Researcher: An aspartate lies in a strand of the target, a DUF4371 domain-containing protein from Polyphaga, at a site otherwise rich in leucines. The binder is a nanobody, and numbering runs sequentially along each chain.

Target: MSSDIESFLCNYLQTTHFSIQLDESTLPDNAALLLAYVRFIMNQEINEELLFARTLITDTKGESIFHVLKDYFIEKAIPLSNIISVATDGVPAMVGRYRGFISYLKQNVSGVLAIHCVIHR

Starting nanobody: EVQLQESGGGLVQAGGSLRLSCAASGSSIRGSILGWYRQAPGKQREVVAVILPNDEAYYVDSVKGRFTISRDNAKNTVYLQMNSLKPEDTAVYYCNVKSARRSSGEEWGKGTLVTVSS

Computed backbone of the complex, before any changes:
């Protein structure tokens, strides 16, 4: 995302509630890329944008995925509490009871809704 | 929805260079993740290079230092500059776009053949 578009989006997300969808993509040499898309309302319309794409340097476990998200939100000054729902695929790294990404997110964001999406795999 | 058309493939001798282009139409590639993939005869399609919306680029080890992926949002085009070509680079090359909107999905070009002779 260009810095002008990313800066505008991040500033807006600092003060509004939004939904986030996470996906993983394969980079060359089997490196993994975490994709985060946001859905939000602006000017009474639903908008959807790629918020970030960041590499998973250490591993692809749920805790590592959560820390990449948290670090991005801290860096851009976006409160994690602004997330109202999260959609992921149903793989154990995302939905595992104790080690899944959703478990870590729920420990940090009270009342967040978790949605399992299988349509786009 | 995005439609992709590759060009620039052909026959080249080892050590030579080619520049592949992938023109997109239907929607802007701004904010999208773009990639080049290749498929040699009898093998599975493999990723060659990926460029992120912030212009960070990633390459498979076998092409690092020889290939460069780039984008021109104004021309709605992604490029692959291929230098110091080797016979093992022979393949059909495909461009790929992963849309800035996940609901728009992923699209592939039809491919362009690159043949590197020894």
């Amino acid at each position: 995302m260009s810095s002008d578009i990313e800066s505008f989006l991040c500033n807006y997300l600092q003060t509004t509630h939004f939904s986030i969808q996470l996906d993983e993509s394969t980079l060359p040499d089997n490196a993994a890329l975490l994709l985060a898309y946001v859905r939000f309302i602006m000017n009474q319309e639903i908008n959807e944008e790629l918020l970030f794409a960041r590499t998973l340097i250490t591993d692809t476990k749920g805790e590592s995925i959560f820390h990449v998200l948290k670090d991005y939100f801290i860096e851009k000054a976006i409160p994690l509490s602004n997330i109202i729902s999260v959609a992921t695929d149903g793989v154990p790294a995302m939905v595992g009871r104790y080690r899944g990404f959703i478990s870590y997110l729920k420990q940090n964001v009270s009342g967040v809704l978790a949605i399992h999406c299988v349509i786009h795999r | 929805e995005v439609q992709l058309q590759e060009s620039g493939g052909g026959l080249v001798q080892a050590g030579g260079s080619l520049r592949l282009s992938c023109a997109a139409s239907g929607s802007s590639i701004r904010g999208s993740i773009l990639g080049w993939y290749r498929q040699a005869p009898g093998k599975q399609r493999e990723v060659v290079a990926v460029i992120l919306p912030n212009d960070e680029a990633y390459y498979v080890d076998s092409v690092k230092g020889r290939f460069t992926i780039s984008r021109d949002n104004a021309k709605n085009t992604v490029y692959l500059q291929m230098n110091s070509l080797k016979p093992e680079d022979t393949a059909v090359y495909y461009c790929n776009v992963k849309s800035a909107r996940r609901s728009s999905g992923e699209e592939w070009g039809k491919g362009t053949l690159v043949t590197v002779s020894s």

Modeller: That aspartate is the target's D23. Every structure and every shift in binding here is computed, and none is measured.

Researcher: Is the nanobody change I33->V + E56->D likely to hurt the interaction?

Modeller: No, it should help, so this mutant becomes the parent sequence. In CDR1, I33 rests on target L35 and L50, while the smaller V33 meets target L33. Position 56 has no lasting contact either way. The contacts don't explain the gain.

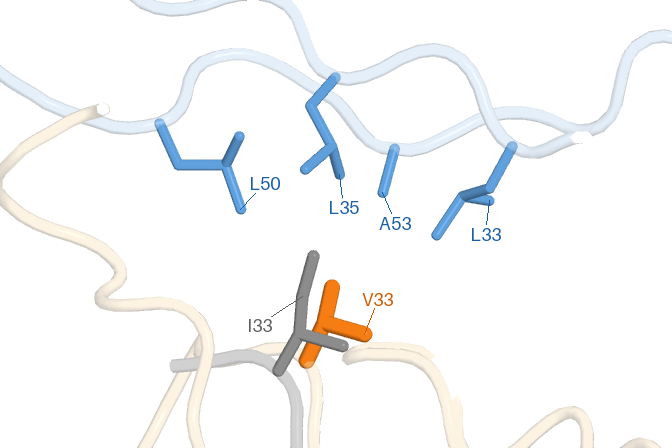
I33->V near target L33, L35 and L50, with the old side chain gray, the new one orange and target residues blue. These views use one predicted model apiece and draw its polar contacts as dashes; the text follows the consensus of the predictions, so the two can differ.

Researcher: Any binding penalty from G31->R + Y58->H + A100->G + R102->G?

Modeller: None; a bonus is predicted, making this the parent sequence. R31 gains a salt bridge to target E49 and hydrogen bonds to the target's L50 and L51 backbone. In CDR2, H58 still lies against target L27 and P28, leaves T55 and hydrogen-bonds to D29. In CDR3, G100 loses a backbone bond and G102 gives up only light contacts. The pose shifts, and binder R101 pairs with D23. The new polar pairs plausibly help, but no single change can take credit.

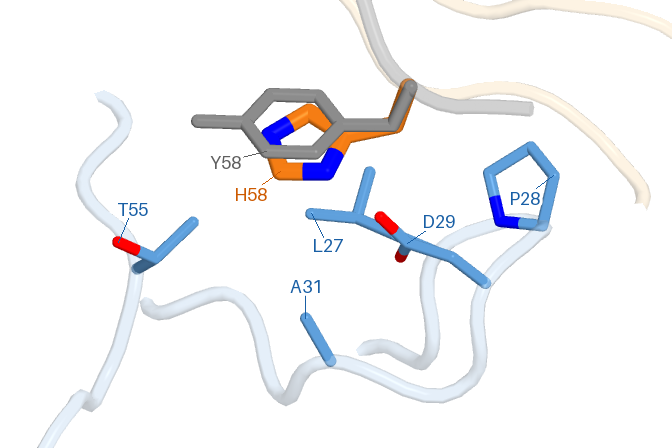
Y58->H beside target L27, P28, D29 and T55.

Researcher: What is the expected outcome of G100->L + R101->S?

Modeller: Probably diminished binding, so the parent stays. R101 lies against target Q21 and Y37 and offers D23 a positive charge. Serine only grazes target E48, and L100 finds no partner to compensate.

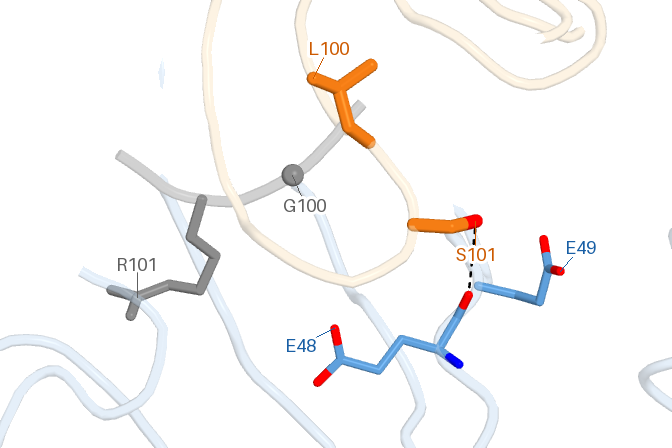
G100->L + R101->S near target E48 and E49, with the old binder laid onto the new pose.

Researcher: Would R30->S + R31->N + V33->I + H58->K hurt?

Modeller: Yes, it likely hurts badly. The changes remove R31 and H58, which bond to target E49 and D29, but with no reliable pose the cause is uncertain.

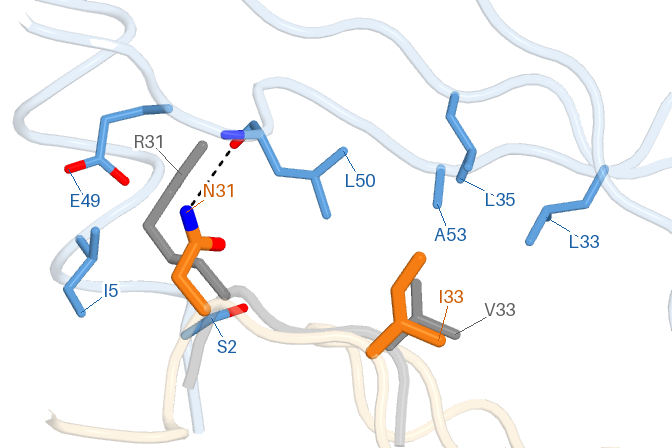
R31->N + V33->I near target L33, L35, E49 and L50.

Researcher: Any penalty from R30->N + D56->R?

Modeller: Yes, a predicted penalty. Both residues at 30 merely brush the start of the target chain, and R56 loses a faint touch on target T55. Such small differences leave the drop unexplained.

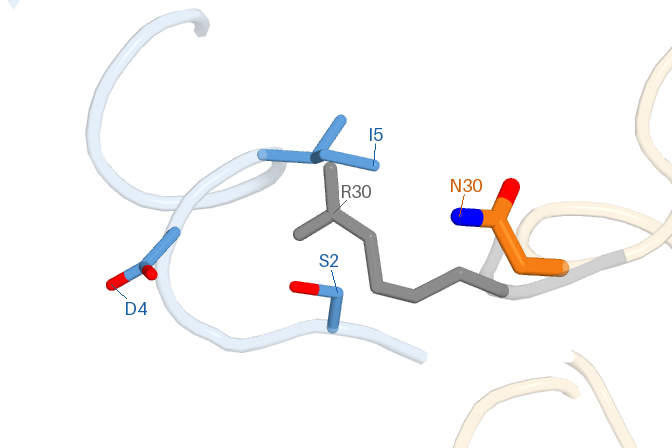
R30->N beside target S2, D4 and I5.

Researcher: What should we expect from Y59->F + G100->L?

Modeller: Probably weaker binding. F59 skims target P28 and D29 as tyrosine does. L100 now leans on target Y37, while R101 loses both that ring and D23, suggesting that leucine displaces its neighbour.

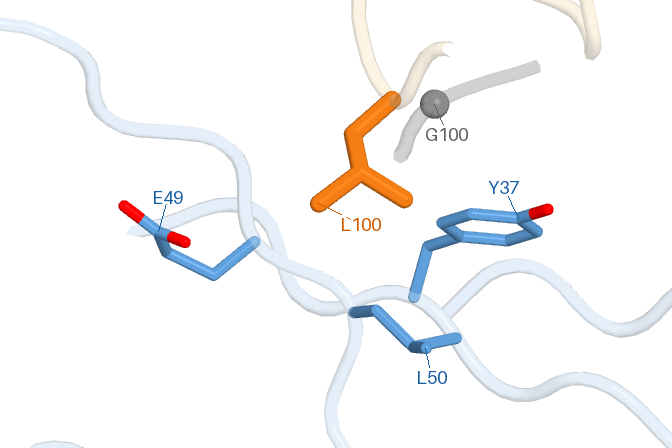
G100->L beside target Y37, E49 and L50.

Researcher: Is R31->Y + K98->G likely to do harm?

Modeller: Yes, a great deal in the prediction. Tyrosine cannot form R31's salt bridge, and glycine removes a lysine that grazes target L35 and Y37. No dependable pose emerges to say which matters.

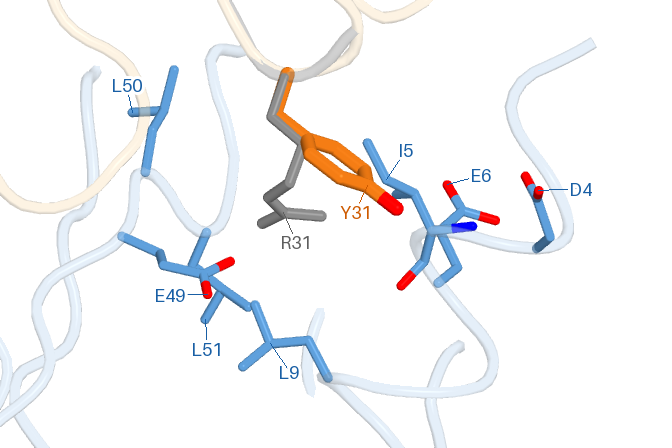
R31->Y near target I5, E6 and E49, with the mutant laid onto the parent's pose.

Researcher: Does R30->K + R101->Q carry a penalty?

Modeller: Yes, one is predicted. K30 makes only glancing contact, like the arginine. Q101 still sits against target Q21 and Y37 but has no charge for D23, which suggests that packing alone is not enough there.

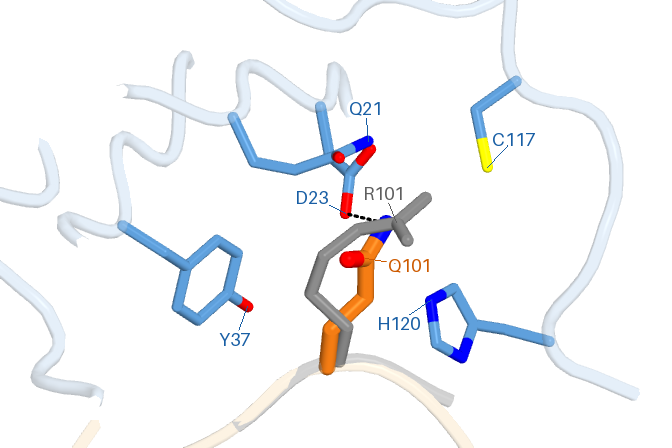
R101->Q among target Q21, D23 and Y37.

Researcher: What is the expected outcome of L52->Y + G100->K?

Modeller: Probably much weaker binding, with no trustworthy pose. Binder L52 makes a nonpolar contact with target L33. Tyrosine may fit there poorly, or lysine may crowd CDR3.

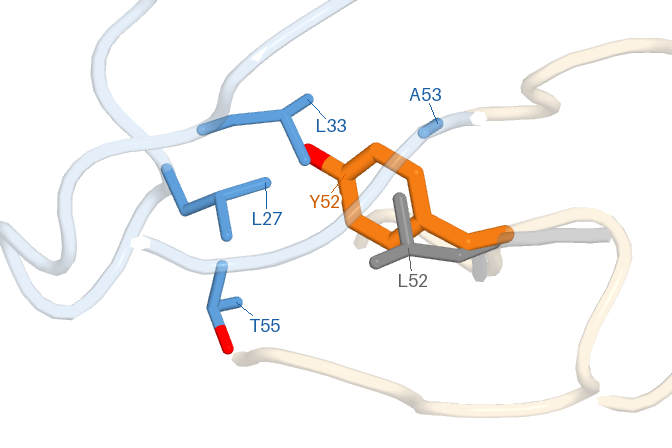
L52->Y near target L27, L33 and A53, with the mutant laid onto the parent's pose.

Researcher: Would R30->H + L52->A hurt the interaction?

Modeller: Yes, likely severely, and the pose is unresolved. R30 hardly meets the target, while alanine shortens the side chain reaching target L33. Larger and smaller replacements at 52 both fare badly, hinting that leucine's shape matters, though neither comes alone.

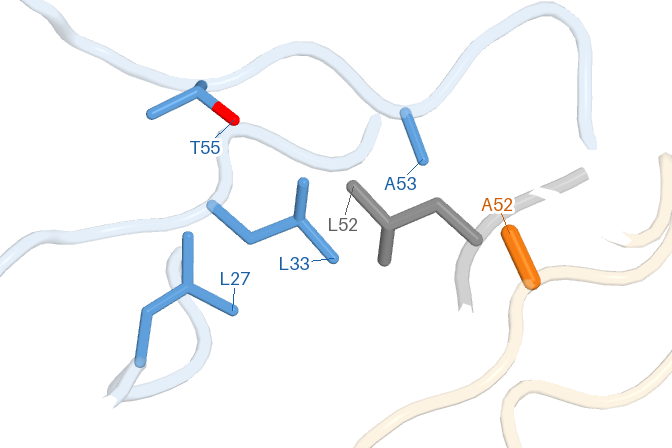
L52->A near target L27, L33 and A53.

Researcher: Any penalty from Y59->H + S99->I + G100->A + R101->G?

Modeller: Yes, the modelled binding weakens. Positions 59, 99 and 100 make only light contacts before and after. The likeliest cost is G101, which has no side chain for target Q21, D23 or Y37.

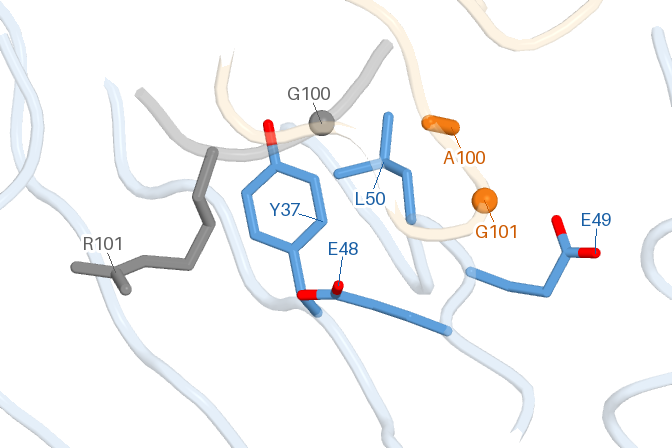
G100->A + R101->G near target Y37, E48 and L50, with the old binder laid onto the new pose.

Researcher: What is expected of V33->A + S99->R?

Modeller: Probably greatly diminished binding. A33 loses valine's light touch on target L35, L50 and A53, and R99 just brushes Y37 as serine does. Binder K98 takes D23 over from R101, so a salt bridge to that acid seems insufficient by itself.

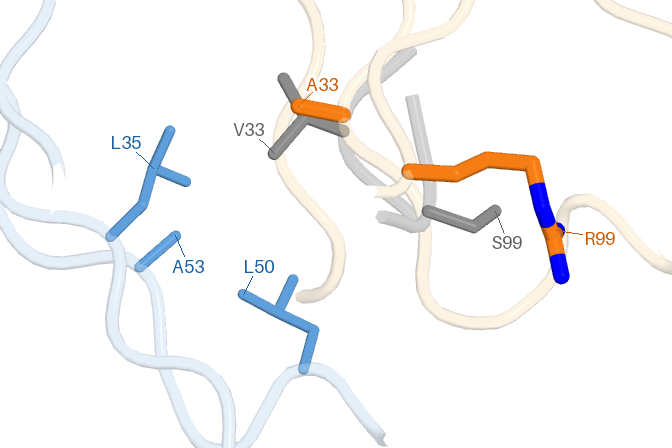
V33->A + S99->R near target L35, L50 and A53.

Researcher: Is R31->N + H58->L likely to hurt?

Modeller: Yes, it should hurt heavily. Asparagine lacks R31's charge, and leucine cannot make H58's hydrogen bond to target D29. Without a credible pose, I can't apportion the loss.

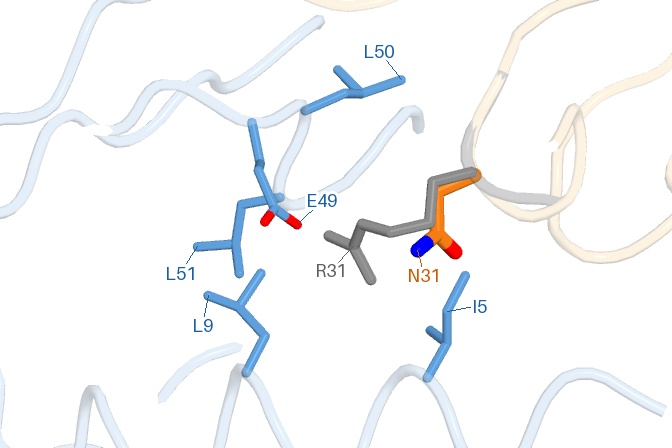
R31->N near target E49, L50 and L51, with the mutant laid onto the parent's pose.

Researcher: Any penalty from G100->I + R101->N?

Modeller: Yes, a computed penalty. I100 gains contact with target E49, but the short, neutral N101 leaves Q21, D23 and Y37, apparently a poor trade.

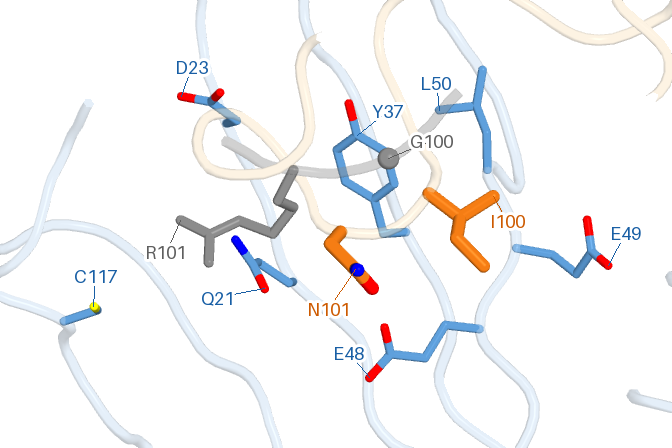
G100->I + R101->N near target D23, Y37 and E49.

Researcher: What is the expected outcome of R30->Y + V50->G + K98->G + S99->G?

Modeller: Probably far weaker binding. Y30 settles on target S2 and I5, and G99's backbone bonds to Y37. However, G50 gives up valine's packing against target L27 and P28, G98 touches nothing steadily, and R101 loses Q21 and D23. Three new glycines may also loosen the binder.

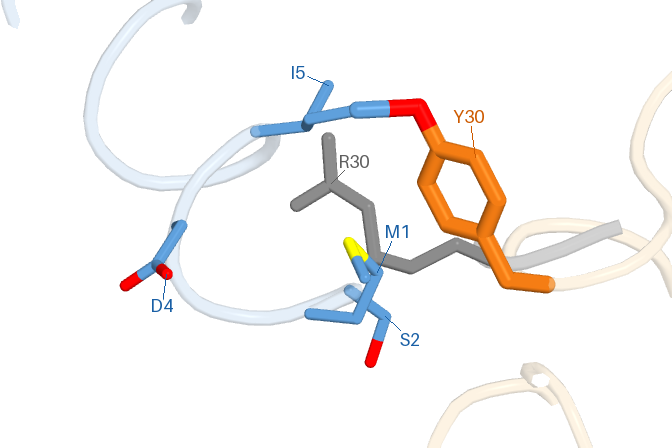
R30->Y beside target S2, D4 and I5.

Researcher: Would V50->L + D56->L + G100->I + R101->L hurt?

Modeller: Yes, likely by a wide margin, and no pose is convincing. These nonpolar replacements remove D23's charged partner and enlarge the valine that meets target L27 and P28. Either could contribute.

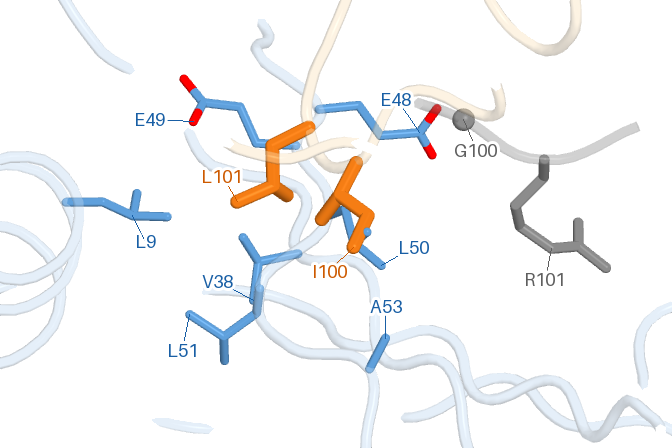
G100->I + R101->L near target E48, E49 and L50, with the mutant laid onto the parent's pose.

Researcher: Any penalty from R31->L + E106->Q?

Modeller: None; a bonus is predicted, and this becomes the parent sequence. L31 gives up the bonds to target E49 and the nearby backbone, and lies against I5 and E6 in a target helix. Binder R30 now forms salt bridges with target D4 and E6. Position 106 has no lasting contact either way. The helix contacts may explain the gain, though the changes aren't separated, and R31's salt bridge appears dispensable.

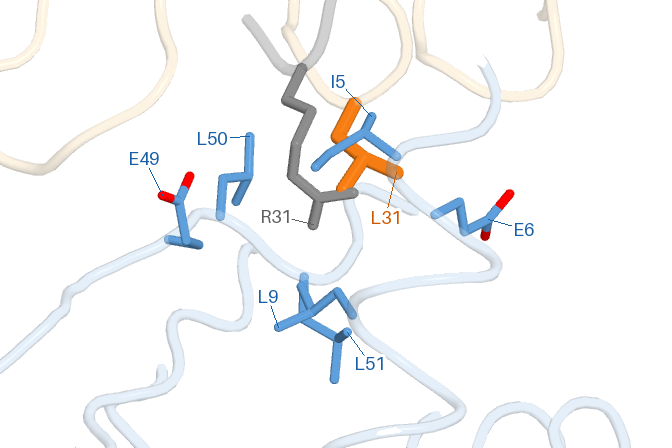
R31->L among target I5, E6, L9 and E49.

Researcher: Which design comes out best?

Modeller: That last mutant, which is predicted to bind far better than the start, with a confidently modelled interface.

Final nanobody: EVQLQESGGGLVQAGGSLRLSCAASGSSIRLSVLGWYRQAPGKQREVVAVILPNDDAHYVDSVKGRFTISRDNAKNTVYLQMNSLKPEDTAVYYCNVKSGRGSSGQEWGKGTLVTVSS

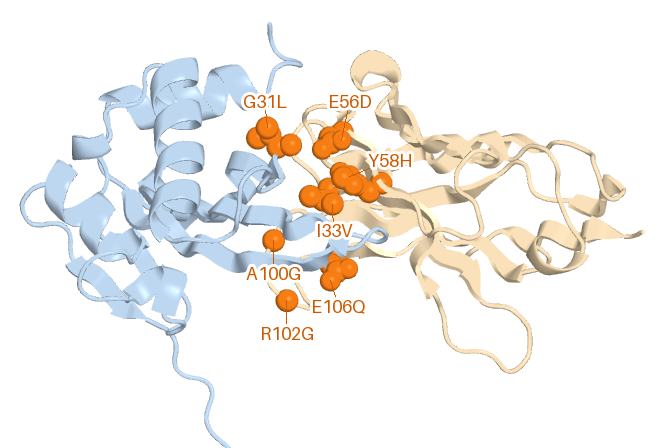
The whole final complex, target pale blue and binder pale orange, with side chains that differ from the start as orange spheres.

Researcher: What does this target want from a binder?

Modeller: The predictions favor arginine at binder 101, pairing with target D23 and lying along Q21 and Y37, despite the like charge of target R39 nearby. They favor compact nonpolar side chains, V47, V50 and L52, against the target's L27, P28, L33 and A53, with H58 hydrogen-bonding to target D29. At the target's helix and the adjoining D4, they favor binder R30 for the acids and L31 for packing on I5.

They disfavor neutral residues at 101, bulk in place of G100, resizing L52, and glycines at 50 and 98. Every mutant combines changes, so each of these preferences is an inference.